The starting design is an antibody Fv directed at a bacterial HicA family toxin from a type II toxin-antitoxin system. Its heavy chain sits against the toxin's strands and an adjoining helix, while its light chain covers the neighboring strand surface and loops. All structures and effects here come from a prediction model, and real binding may differ. Each chain is numbered sequentially.

Target: MTKLPRLKGQELIAALRKAGFEVLRVKGSHHFLQHPDGRRTVVPVHRGETIGPGLMGKILSDCEITPEELLKLL

Starting design: VH: QVQLQQSGAELVRPGTSVKVSCKASGYTFTSSFMEWIKQRPGQGLEWIGVIAPFYGITNYNEKFRVKATLTADKSSSTAYMQLSSLTSDDSAVYFCARGTRHYWGQGTLVTVSA VL: DIVMTQAAPSVPVTPGESVSISCRSSKSLLSSNGNYSLFWFLQRPGQSPQVLIYRASKRHSGVPDRFSGSGSGTAFTLRISRVEAEDVGVYYCMQNRFFDDTFGSGTRLEIK

Here is the predicted structure of the unmutated complex.
Amino acid sequence: MTKLPRLKGQELIAALRKAGFEVLRVKGSHHFLQHPDGRRTVVPVHRGETIGPGLMGKILSDCEITPEELLKLL
Amino acid sequence: QVQLQQSGAELVRPGTSVKVSCKASGYTFTSSFMEWIKQRPGQGLEWIGVIAPFYGITNYNEKFRVKATLTADKSSSTAYMQLSSLTSDDSAVYFCARGTRHYWGQGTLVTVSA
Amino acid sequence: DIVMTQAAPSVPVTPGESVSISCRSSKSLLSSNGNYSLFWFLQRPGQSPQVLIYRASKRHSGVPDRFSGSGSGTAFTLRISRVEAEDVGVYYCMQNRFFDDTFGSGTRLEIK
């Protein structure tokens, strides 16, 4: 099992952009991302805070990205 | 297998409200967005909005921002859409869809009759 | 606001022949990574819509290869070769380049 990295929201967004997602809307701290194939997710961005492992797993599930694939995008 | 089961047809009076349900099964409810789409009889499709059930956060097409309220109940894996201040223009089939790709509910006919 | 235009409300076709359905957007659907954010759906009579094509040209799993999508920028085409009776229905394009999804008005395929 590949361990999930500890990323801030902006770092995760940068990785997801490499996977073809774009930020299309921001509502408060919540950044809504969408891929051209219709996949959508929400990444919260809070200054200085990393995304917890439970939430990271949920975001990766939304994006259909494995932890191994995420690491290749960093 | 992914299924989206919507509540049954509604016959309602103008000026009232109606709540349509969409029960999800075959996947983790909070791992996907739920979209809502309107289709008036003999007409095309209009996107109403979306809910992210994990957060309960919604985004609406501006046309529907006052008309529709999207909610989700994680414990029952059910998304809801409430339509308020009903008029005849609200008579339509309403669909829920998992994202915008693969899985659509069967539709719920709402008829607003004086 | 983005407008999706399907100029033909219906197209007749003889079984076994080919047809093309056009869709035009008021804004470019090109995303930053070079993909086009354009879907095609089929809604058969009495059914929910089903996806045929995503990213302008990619067939959804299980969709026959007689369905193909093409186009770029603001102009897109769904081509249906060797049309069969089961292809009857309304075809919608949809953009997802901008957050709010927008559907075209639909094109009904009619078979003689």
């Amino acid at each position: 099992m590949t361990k999930l990295p500890r990323l801030k929201g902006q770092e995760l967004i940068a990785a997801l952009r490499k996977a073809g997602f774009e930020v299309l809307r921001v509502k408060g701290s919540h950044h809504f991302l969408q891929h051209p194939d219709g996949r959508r997710t929400v990444v919260p961005v809070h200054r200085g805070e990393t995304i917890g492992p439970g939430l990271m797993g949920k975001i990766l599930s939304d994006c259909e990205i494995t932890p191994e694939e995420l690491l290749k995008l960093l | 297998q992914v299924q989206l089961q919507q509540s049954g047809a509604e016959l309602v009076r103008p000026g009232t409200s109606v709540k349509v349900s969409c029960k999800a099964s075959g996947y983790t409810f909070t791992s996907s967005f739920m979209e809502w789409i309107k289709q008036r009889p003999g007409q095309g499709l209009e996107w109403i909005g979306v809910i992210a059930p994990f957060y309960g956060i919604t985004n609406y097409n501006e046309k529907f921002r006052v008309k529709a309220t999207l909610t989700a109940d994680k414990s029952s894996s059910t998304a809801y859409m409430q339509l308020s201040s009903l008029t005849s223009d609200d008579s339509a089939v309403y669909f829920c869809a998992r994202g915008t790709r693969h899985y659509w509910g069967q539709g719920t006919l709402v008829t607003v009759s004086a | 606001d983005i407008v999706m235009t399907q100029a033909a409300p219906s197209v007749p076709v003889t079984p076994g022949e080919s047809v093309s359905i056009s869709c035009r957007s008021s804004k470019s659907l090109l995303s930053s990574n070079g993909n086009y954010s354009l879907f095609w759906f089929l809604q058969r009579p009495g059914q929910s819509p089903q996806v045929l094509i995503y990213r302008a040209s990619k067939r959804h799993s299980g969709v026959p290869d007689r369905f193909s999508g093409s186009g770029s920028g603001t102009a897109f085409t769904l081509r249906i070769s060797r049309v069969e009776a089961e292809d009857v229905g309304v075809y919608y394009c949809m953009q997802n380049r901008f957050f709010d999804d927008t559907f075209g008005s639909g094109t009904r395929l009619e078979i003689k």

Heavy-chain Phe33 packs against target Phe32, Arg40, Thr41 and Val42, and light-chain Phe99 against target Leu24, Arg25, Phe32 and Arg40. Salt bridges join the Fv to target Glu22, Arg25 and Arg40. Each variant is built on and compared with the incumbent, the best design so far.

The first variant changes heavy-chain threonine 30 to aspartate and light-chain phenylalanine 39 to arginine. Thr30 grazes target Lys58, and Phe39 packs on target Asp37 and Gly38. The pair is disfavored by the calculation. Neither new charge forms a salt bridge, and Arg39 only skims the loop, so lost aromatic packing may be the cost.

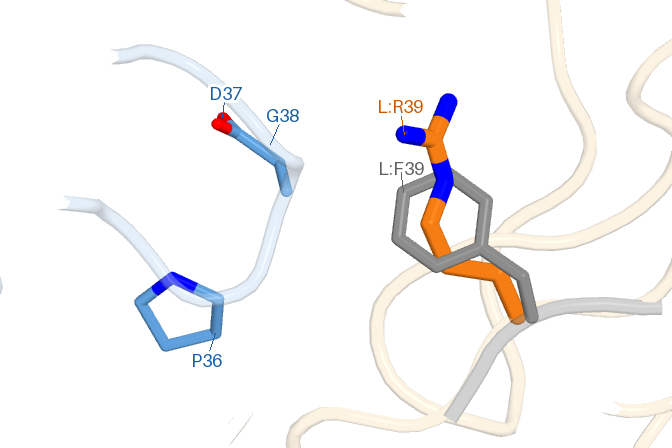
Light-chain phenylalanine 39 to arginine beside target Pro36, Asp37 and Gly38, with the old side chain gray, the new one orange and the target blue. Here and below, any dashes link polar atoms that lie close in one sampled model; the text goes by what most predictions agree on, which may be fewer bonds.

The next variant changes heavy-chain threonine 30 to asparagine, isoleucine 57 to lysine and asparagine 59 to glycine, plus light-chain serine 31 to arginine. Ile57 packs on target His30 and Phe32, Asn59 hydrogen-bonds to target Arg25, and Thr30 and Ser31 make only glancing contact. The predicted effect is neutral. Arg31 bonds to the backbone of target Gly20 and Gln34 and Lys57 keeps the packing, but Gly59 loses its bond, so gains and losses may cancel.

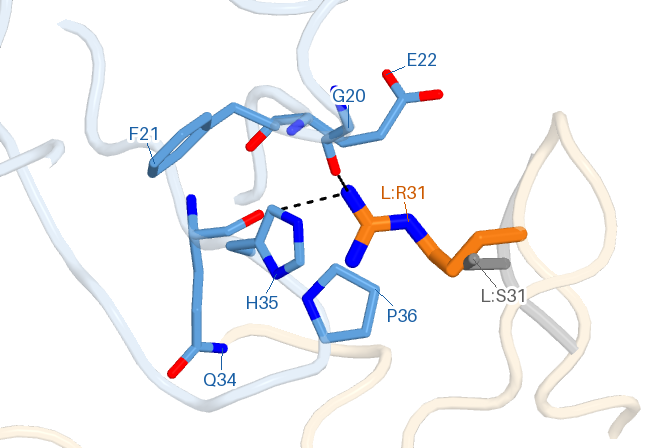
Light-chain serine 31 to arginine, with target Gly20, Glu22, Gln34 and Pro36.

Heavy-chain threonine 30 to glutamate is paired with light-chain serine 31 to histidine, replacing residues that brush target Lys58 and target Glu22 and Pro36, respectively. The calculation shows no preference. Glu30 stays peripheral, and His31 bonds to the target Gly20 backbone, perhaps offset by light-chain Ser32 losing its backbone bond to target Glu22.

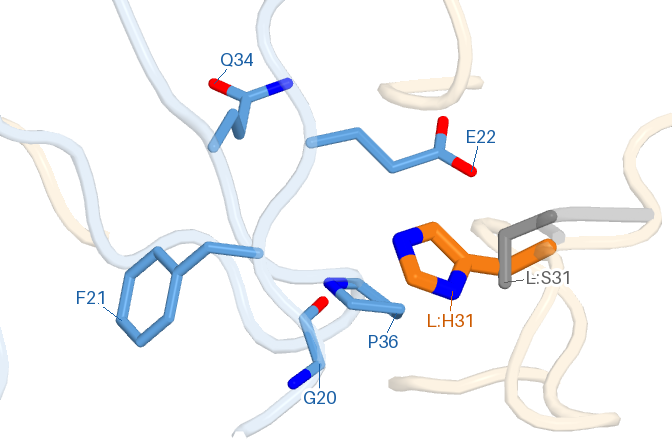
Light-chain serine 31 to histidine, with target Gly20, Glu22 and Pro36.

Light-chain serine 31 to alanine, alone, removes the hydroxyl from that lightly touching residue. The predicted effect is positive, and this variant becomes the incumbent. Ala31 brushes the same target Glu22 and Pro36, so the contacts do not explain the gain.

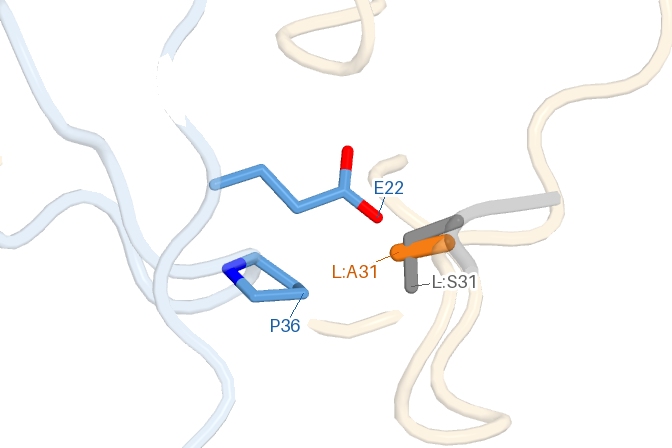
Light-chain serine 31 to alanine, with target Glu22 and Pro36.

Heavy-chain arginine 101 to tyrosine comes with histidine 102 to proline. Arg101 hydrogen-bonds to target Gln34 and the Gly38 backbone while lying near the like-charged target Arg40, and His102 grazes target Asp37. The calculation strongly disfavors the pair. The model cannot place the Fv reliably, possibly because proline distorts CDR-H3.

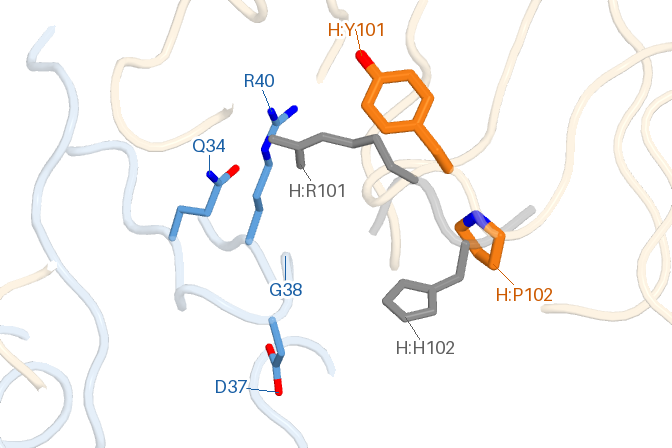
Heavy-chain arginine 101 to tyrosine and histidine 102 to proline, with target Gln34, Asp37, Gly38 and Arg40.

Another heavy-chain variant changes serine 31 to leucine, phenylalanine 54 to tyrosine, threonine 100 to asparagine and arginine 101 to valine. Ser31 brushes target Lys58 and Asp62, Phe54 packs on target Leu55 and Lys58, and Thr100 on target Arg39; Arg101 bonds as before. The predicted effect is strongly negative. Leu31 and Tyr54 both pack on the helix, whereas Asn100 loosens and Val101 has no stable contact, which suggests CDR-H3 as the source.

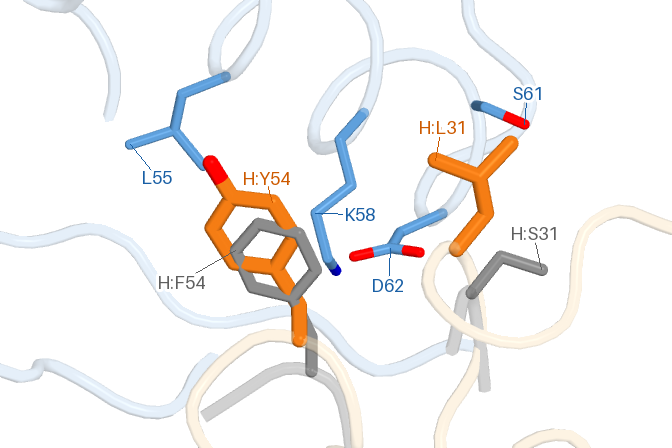
Heavy-chain phenylalanine 54 to tyrosine and serine 31 to leucine, with target Leu55, Lys58, Ser61 and Asp62.

Heavy-chain histidine 102 to phenylalanine replaces a residue that just reaches target Asp37. It is strongly disfavored by the calculation. Phe102 makes no lasting contact, and neighboring Arg101 shifts from target Gly38 to Asp37, close to the like-charged target Arg39. His102 may therefore matter mainly by shaping its loop.

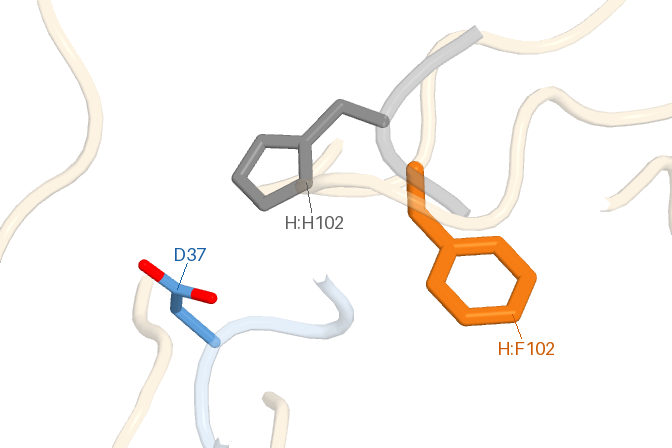
Heavy-chain histidine 102 to phenylalanine, with target Asp37.

Heavy-chain arginine 101 to isoleucine accompanies light-chain serine 32 to arginine. Arg101 bonds to target Gln34 and Gly38, and Ser32 to target Glu22 through both backbone and side chain. The result is a large negative predicted effect. Ile101 loses steady contact, while Arg32 gives up the side-chain bond and approaches target Arg17, where repulsion is likely. Either could be responsible.

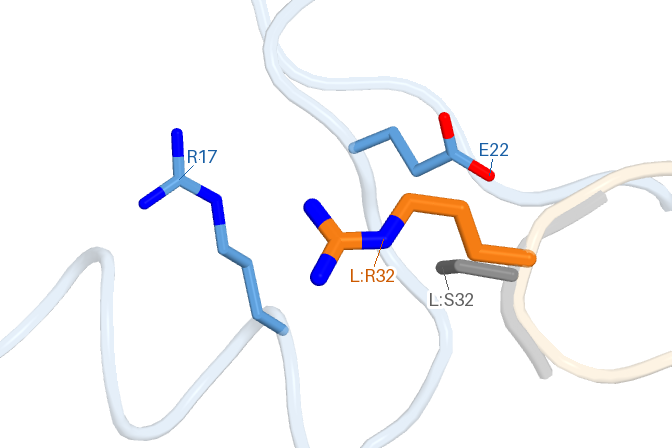
Light-chain serine 32 to arginine, with target Arg17 and Glu22.

Heavy-chain glutamate 35 to tryptophan, threonine 58 to aspartate and arginine 101 to tyrosine are combined with light-chain arginine 55 to lysine. Glu35 pairs with target Arg40, Thr58 bonds through its backbone to target Lys27, Arg101 to target Gln34 and Gly38, and Arg55 packs on target Pro36 and Asp37. The calculation is indifferent. Trp35 packs on Arg40, Lys55 keeps its contacts and Tyr101 disengages. A new salt bridge from Asp58 to Lys27 may offset the losses.

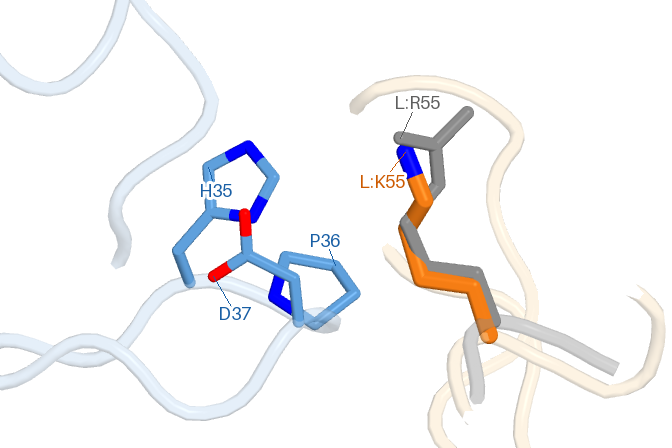
Light-chain arginine 55 to lysine, with target His35, Pro36 and Asp37.

In CDR-H2, heavy-chain phenylalanine 54 to tyrosine joins tyrosine 55 to leucine. Phe54 rests on target Leu55 and Lys58, and Tyr55 on target His30 and Val42. This pair is favored by the calculation and is carried forward. Tyr54 preserves the helix packing, and heavy-chain Leu55 meets target Leu55, plausibly a better hydrophobic fit. Heavy-chain Thr30 also gains a bond to target Lys58. Neither substitution can be credited separately.

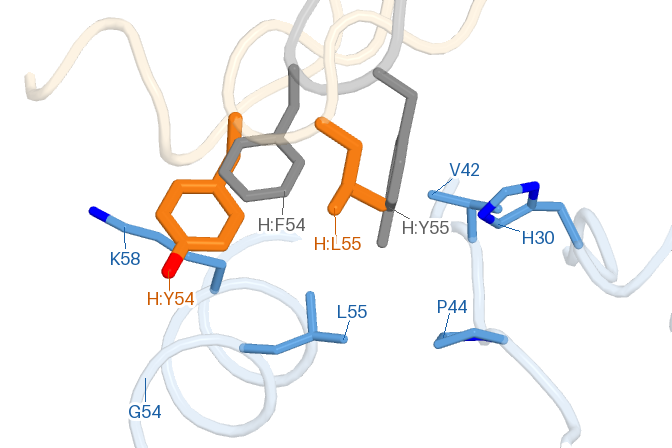
Heavy-chain phenylalanine 54 to tyrosine and tyrosine 55 to leucine, with target His30, Val42, Leu55 and Lys58.

The light chain next receives serine 32 to histidine and phenylalanine 39 to tyrosine. Ser32 hydrogen-bonds to target Glu22, and Phe39 lies on target Asp37 and Gly38. No clear effect is predicted. His32 holds Glu22 by a backbone bond and packing, and Tyr39 trades packing for a bond to the Asp37 backbone, apparently an even exchange.

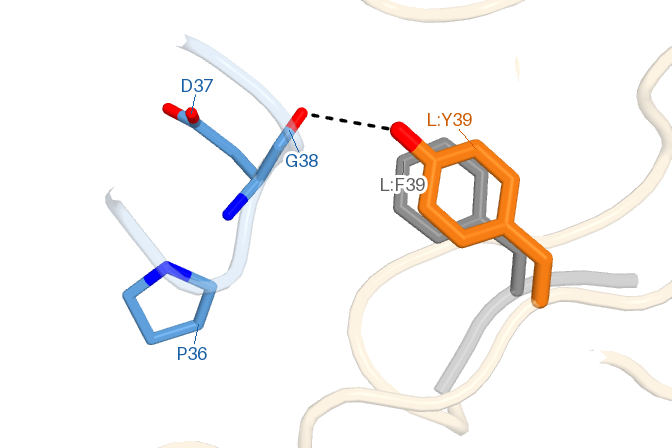
Light-chain phenylalanine 39 to tyrosine, with target Pro36, Asp37 and Gly38.

Light-chain asparagine 35 to aspartate alters a residue packed on target Pro36. The predicted effect is negligible. Asp35 packs the same way, suggesting that shape matters more than charge here.

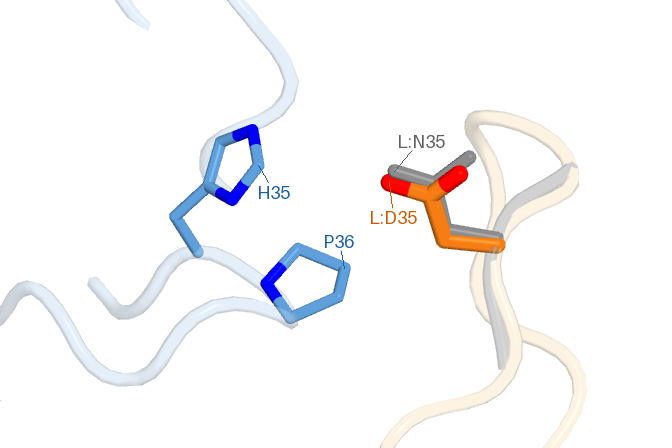
Light-chain asparagine 35 to aspartate, with target His35 and Pro36.

Heavy-chain asparagine 59 to glycine and threonine 100 to leucine come with light-chain phenylalanine 99 to leucine and aspartate 101 to serine. Asn59 contacts target Arg25 and Phe32, Thr100 target Arg39, and Phe99 the strand patch from target Leu24 to Arg40, while Asp101 pairs with Arg40. The set is heavily disfavored by the calculation. Leu99 no longer reaches Leu24, Ser101 reduces the salt bridge to a hydrogen bond, and Gly59 and Leu100 make only faint contact. Glycine 59 appeared earlier in a neutral variant, so the other losses probably weigh more.

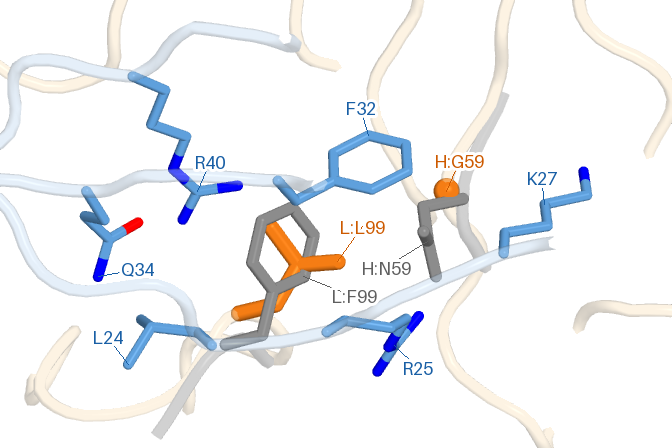
Light-chain phenylalanine 99 to leucine and heavy-chain asparagine 59 to glycine, with target Leu24, Arg25, Phe32 and Arg40.

The following variant changes heavy-chain serine 31 to asparagine, serine 32 to arginine, alanine 52 to aspartate and isoleucine 57 to valine. Ser31 now bonds through its backbone to target Ser61, Ser32 and Ala52 graze target Asp62 and Val42, respectively, and Ile57 packs on target His30 and Phe32. The predicted effect is positive, making this the incumbent. Asn31 and Arg32 hydrogen-bond to Ser61, Arg32 pairs with target Glu64, Asp52 pairs with target Lys58, and Val57 adds packing on Val42. Complementary charge along the helix is a likely reason, though no substitution is isolated.

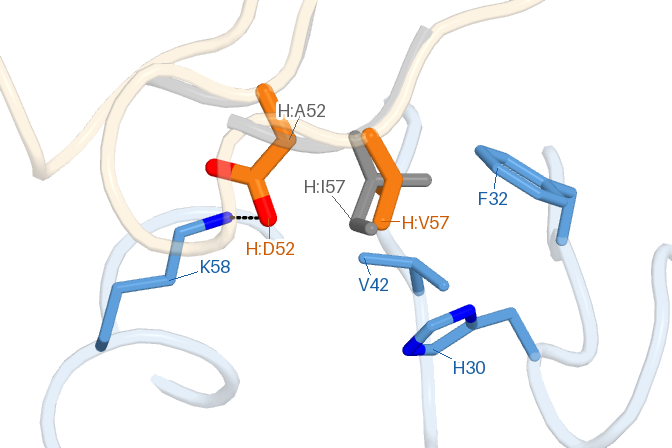
Heavy-chain isoleucine 57 to valine and alanine 52 to aspartate, with target His30, Phe32, Val42 and Lys58.

Light-chain asparagine 96 to isoleucine replaces a residue that packs on target Gln34 and bonds to it through the backbone. The calculation rates it level with the incumbent. Ile96 keeps both interactions, which seem not to need a polar side chain.

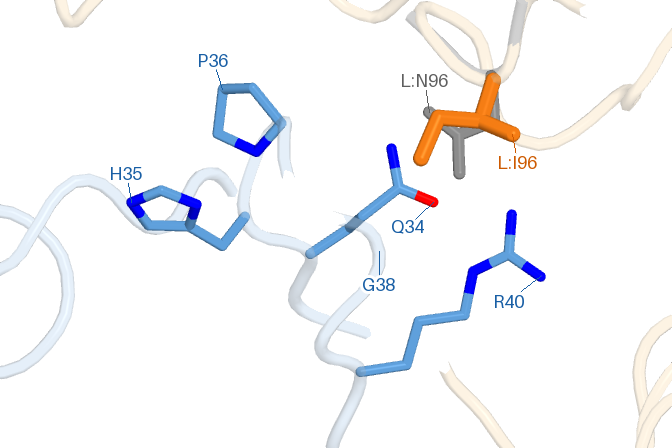
Light-chain asparagine 96 to isoleucine, with target Gln34, His35 and Pro36.

Heavy-chain aspartate 52 to proline and leucine 55 to valine are combined with light-chain aspartate 100 to threonine and aspartate 101 to serine. The aspartates pair with target Lys58, Arg25 and Arg40, respectively, and heavy-chain Leu55 packs on target Leu55. Here the predicted effect is negative. Those salt bridges vanish and Val55 shifts to target Val42. Lost charge pairing on this basic surface is the likely cost.

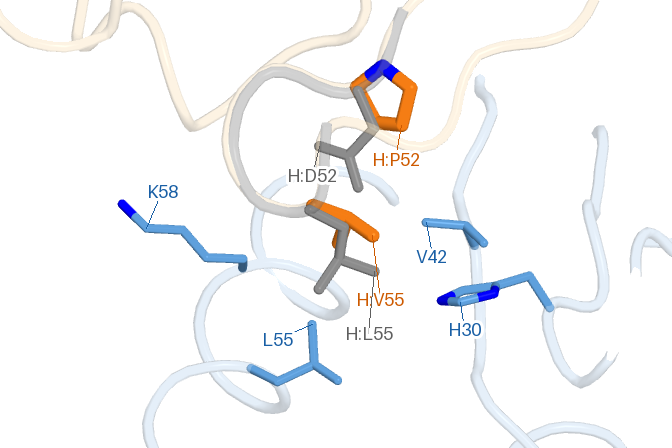
Heavy-chain leucine 55 to valine and aspartate 52 to proline, with target His30, Val42, Leu55 and Lys58.

Heavy-chain arginine 101 to tyrosine is then made alone. In this incumbent, Arg101 has lost its hydrogen bonds and merely lies near target Arg40. The substitution is neither favored nor disfavored. Tyr101 makes no steady contact, so the arginine appears dispensable here, and proline 102 becomes the likelier cause of the earlier unreliable placement.

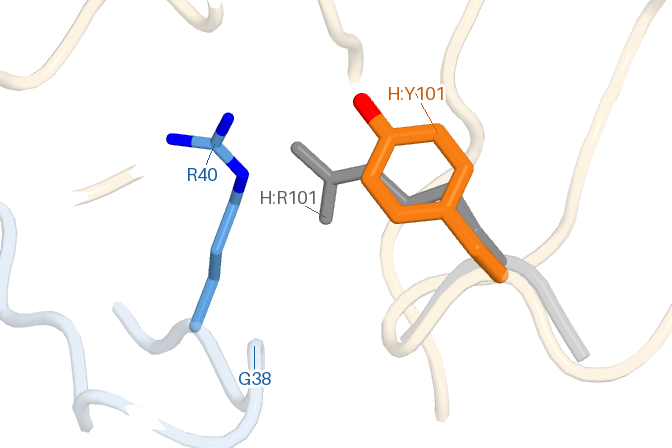
Heavy-chain arginine 101 to tyrosine, with target Gly38 and Arg40.

The best design carries light-chain Ala31 and heavy-chain Asn31, Arg32, Asp52, Tyr54, Leu55 and Val57. The calculation strongly favors it over the start and models its interface with confidence.

Final design: VH: QVQLQQSGAELVRPGTSVKVSCKASGYTFTNRFMEWIKQRPGQGLEWIGVIDPYLGVTNYNEKFRVKATLTADKSSSTAYMQLSSLTSDDSAVYFCARGTRHYWGQGTLVTVSA VL: DIVMTQAAPSVPVTPGESVSISCRSSKSLLASNGNYSLFWFLQRPGQSPQVLIYRASKRHSGVPDRFSGSGSGTAFTLRISRVEAEDVGVYYCMQNRFFDDTFGSGTRLEIK

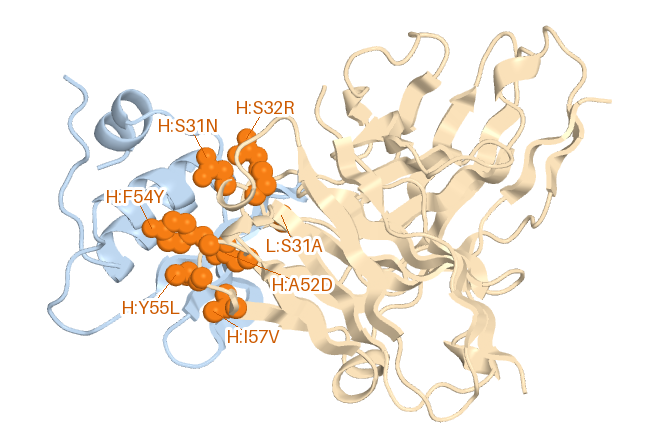
The final complex, with the target pale blue, the Fv pale orange and side chains that differ from the start as orange spheres.

The predictions favor an aromatic core, heavy-chain Phe33 and light-chain Phe99, over target Phe32 and Arg40, ringed by complementary charges. Light-chain Asp100 and Asp101 and heavy-chain Glu35 and Asp52 meet target Arg25, Arg40 and Lys58, while light-chain Arg97 and heavy-chain Arg32 meet target Glu22 and Glu64. Near target Leu55 and Val42, they favor an aromatic at heavy-chain 54 with aliphatic residues at 55 and 57. Alanine is preferred at light-chain 31, whereas light-chain 35 and 96 and heavy-chain 101 tolerate some change. The clearest substitution to avoid is phenylalanine for heavy-chain His102. On evidence from combined variants, the predictions also weigh against proline there, removing the interface aspartates, shrinking light-chain Phe99, replacing heavy-chain Thr100, and placing arginine at light-chain 32 or 39.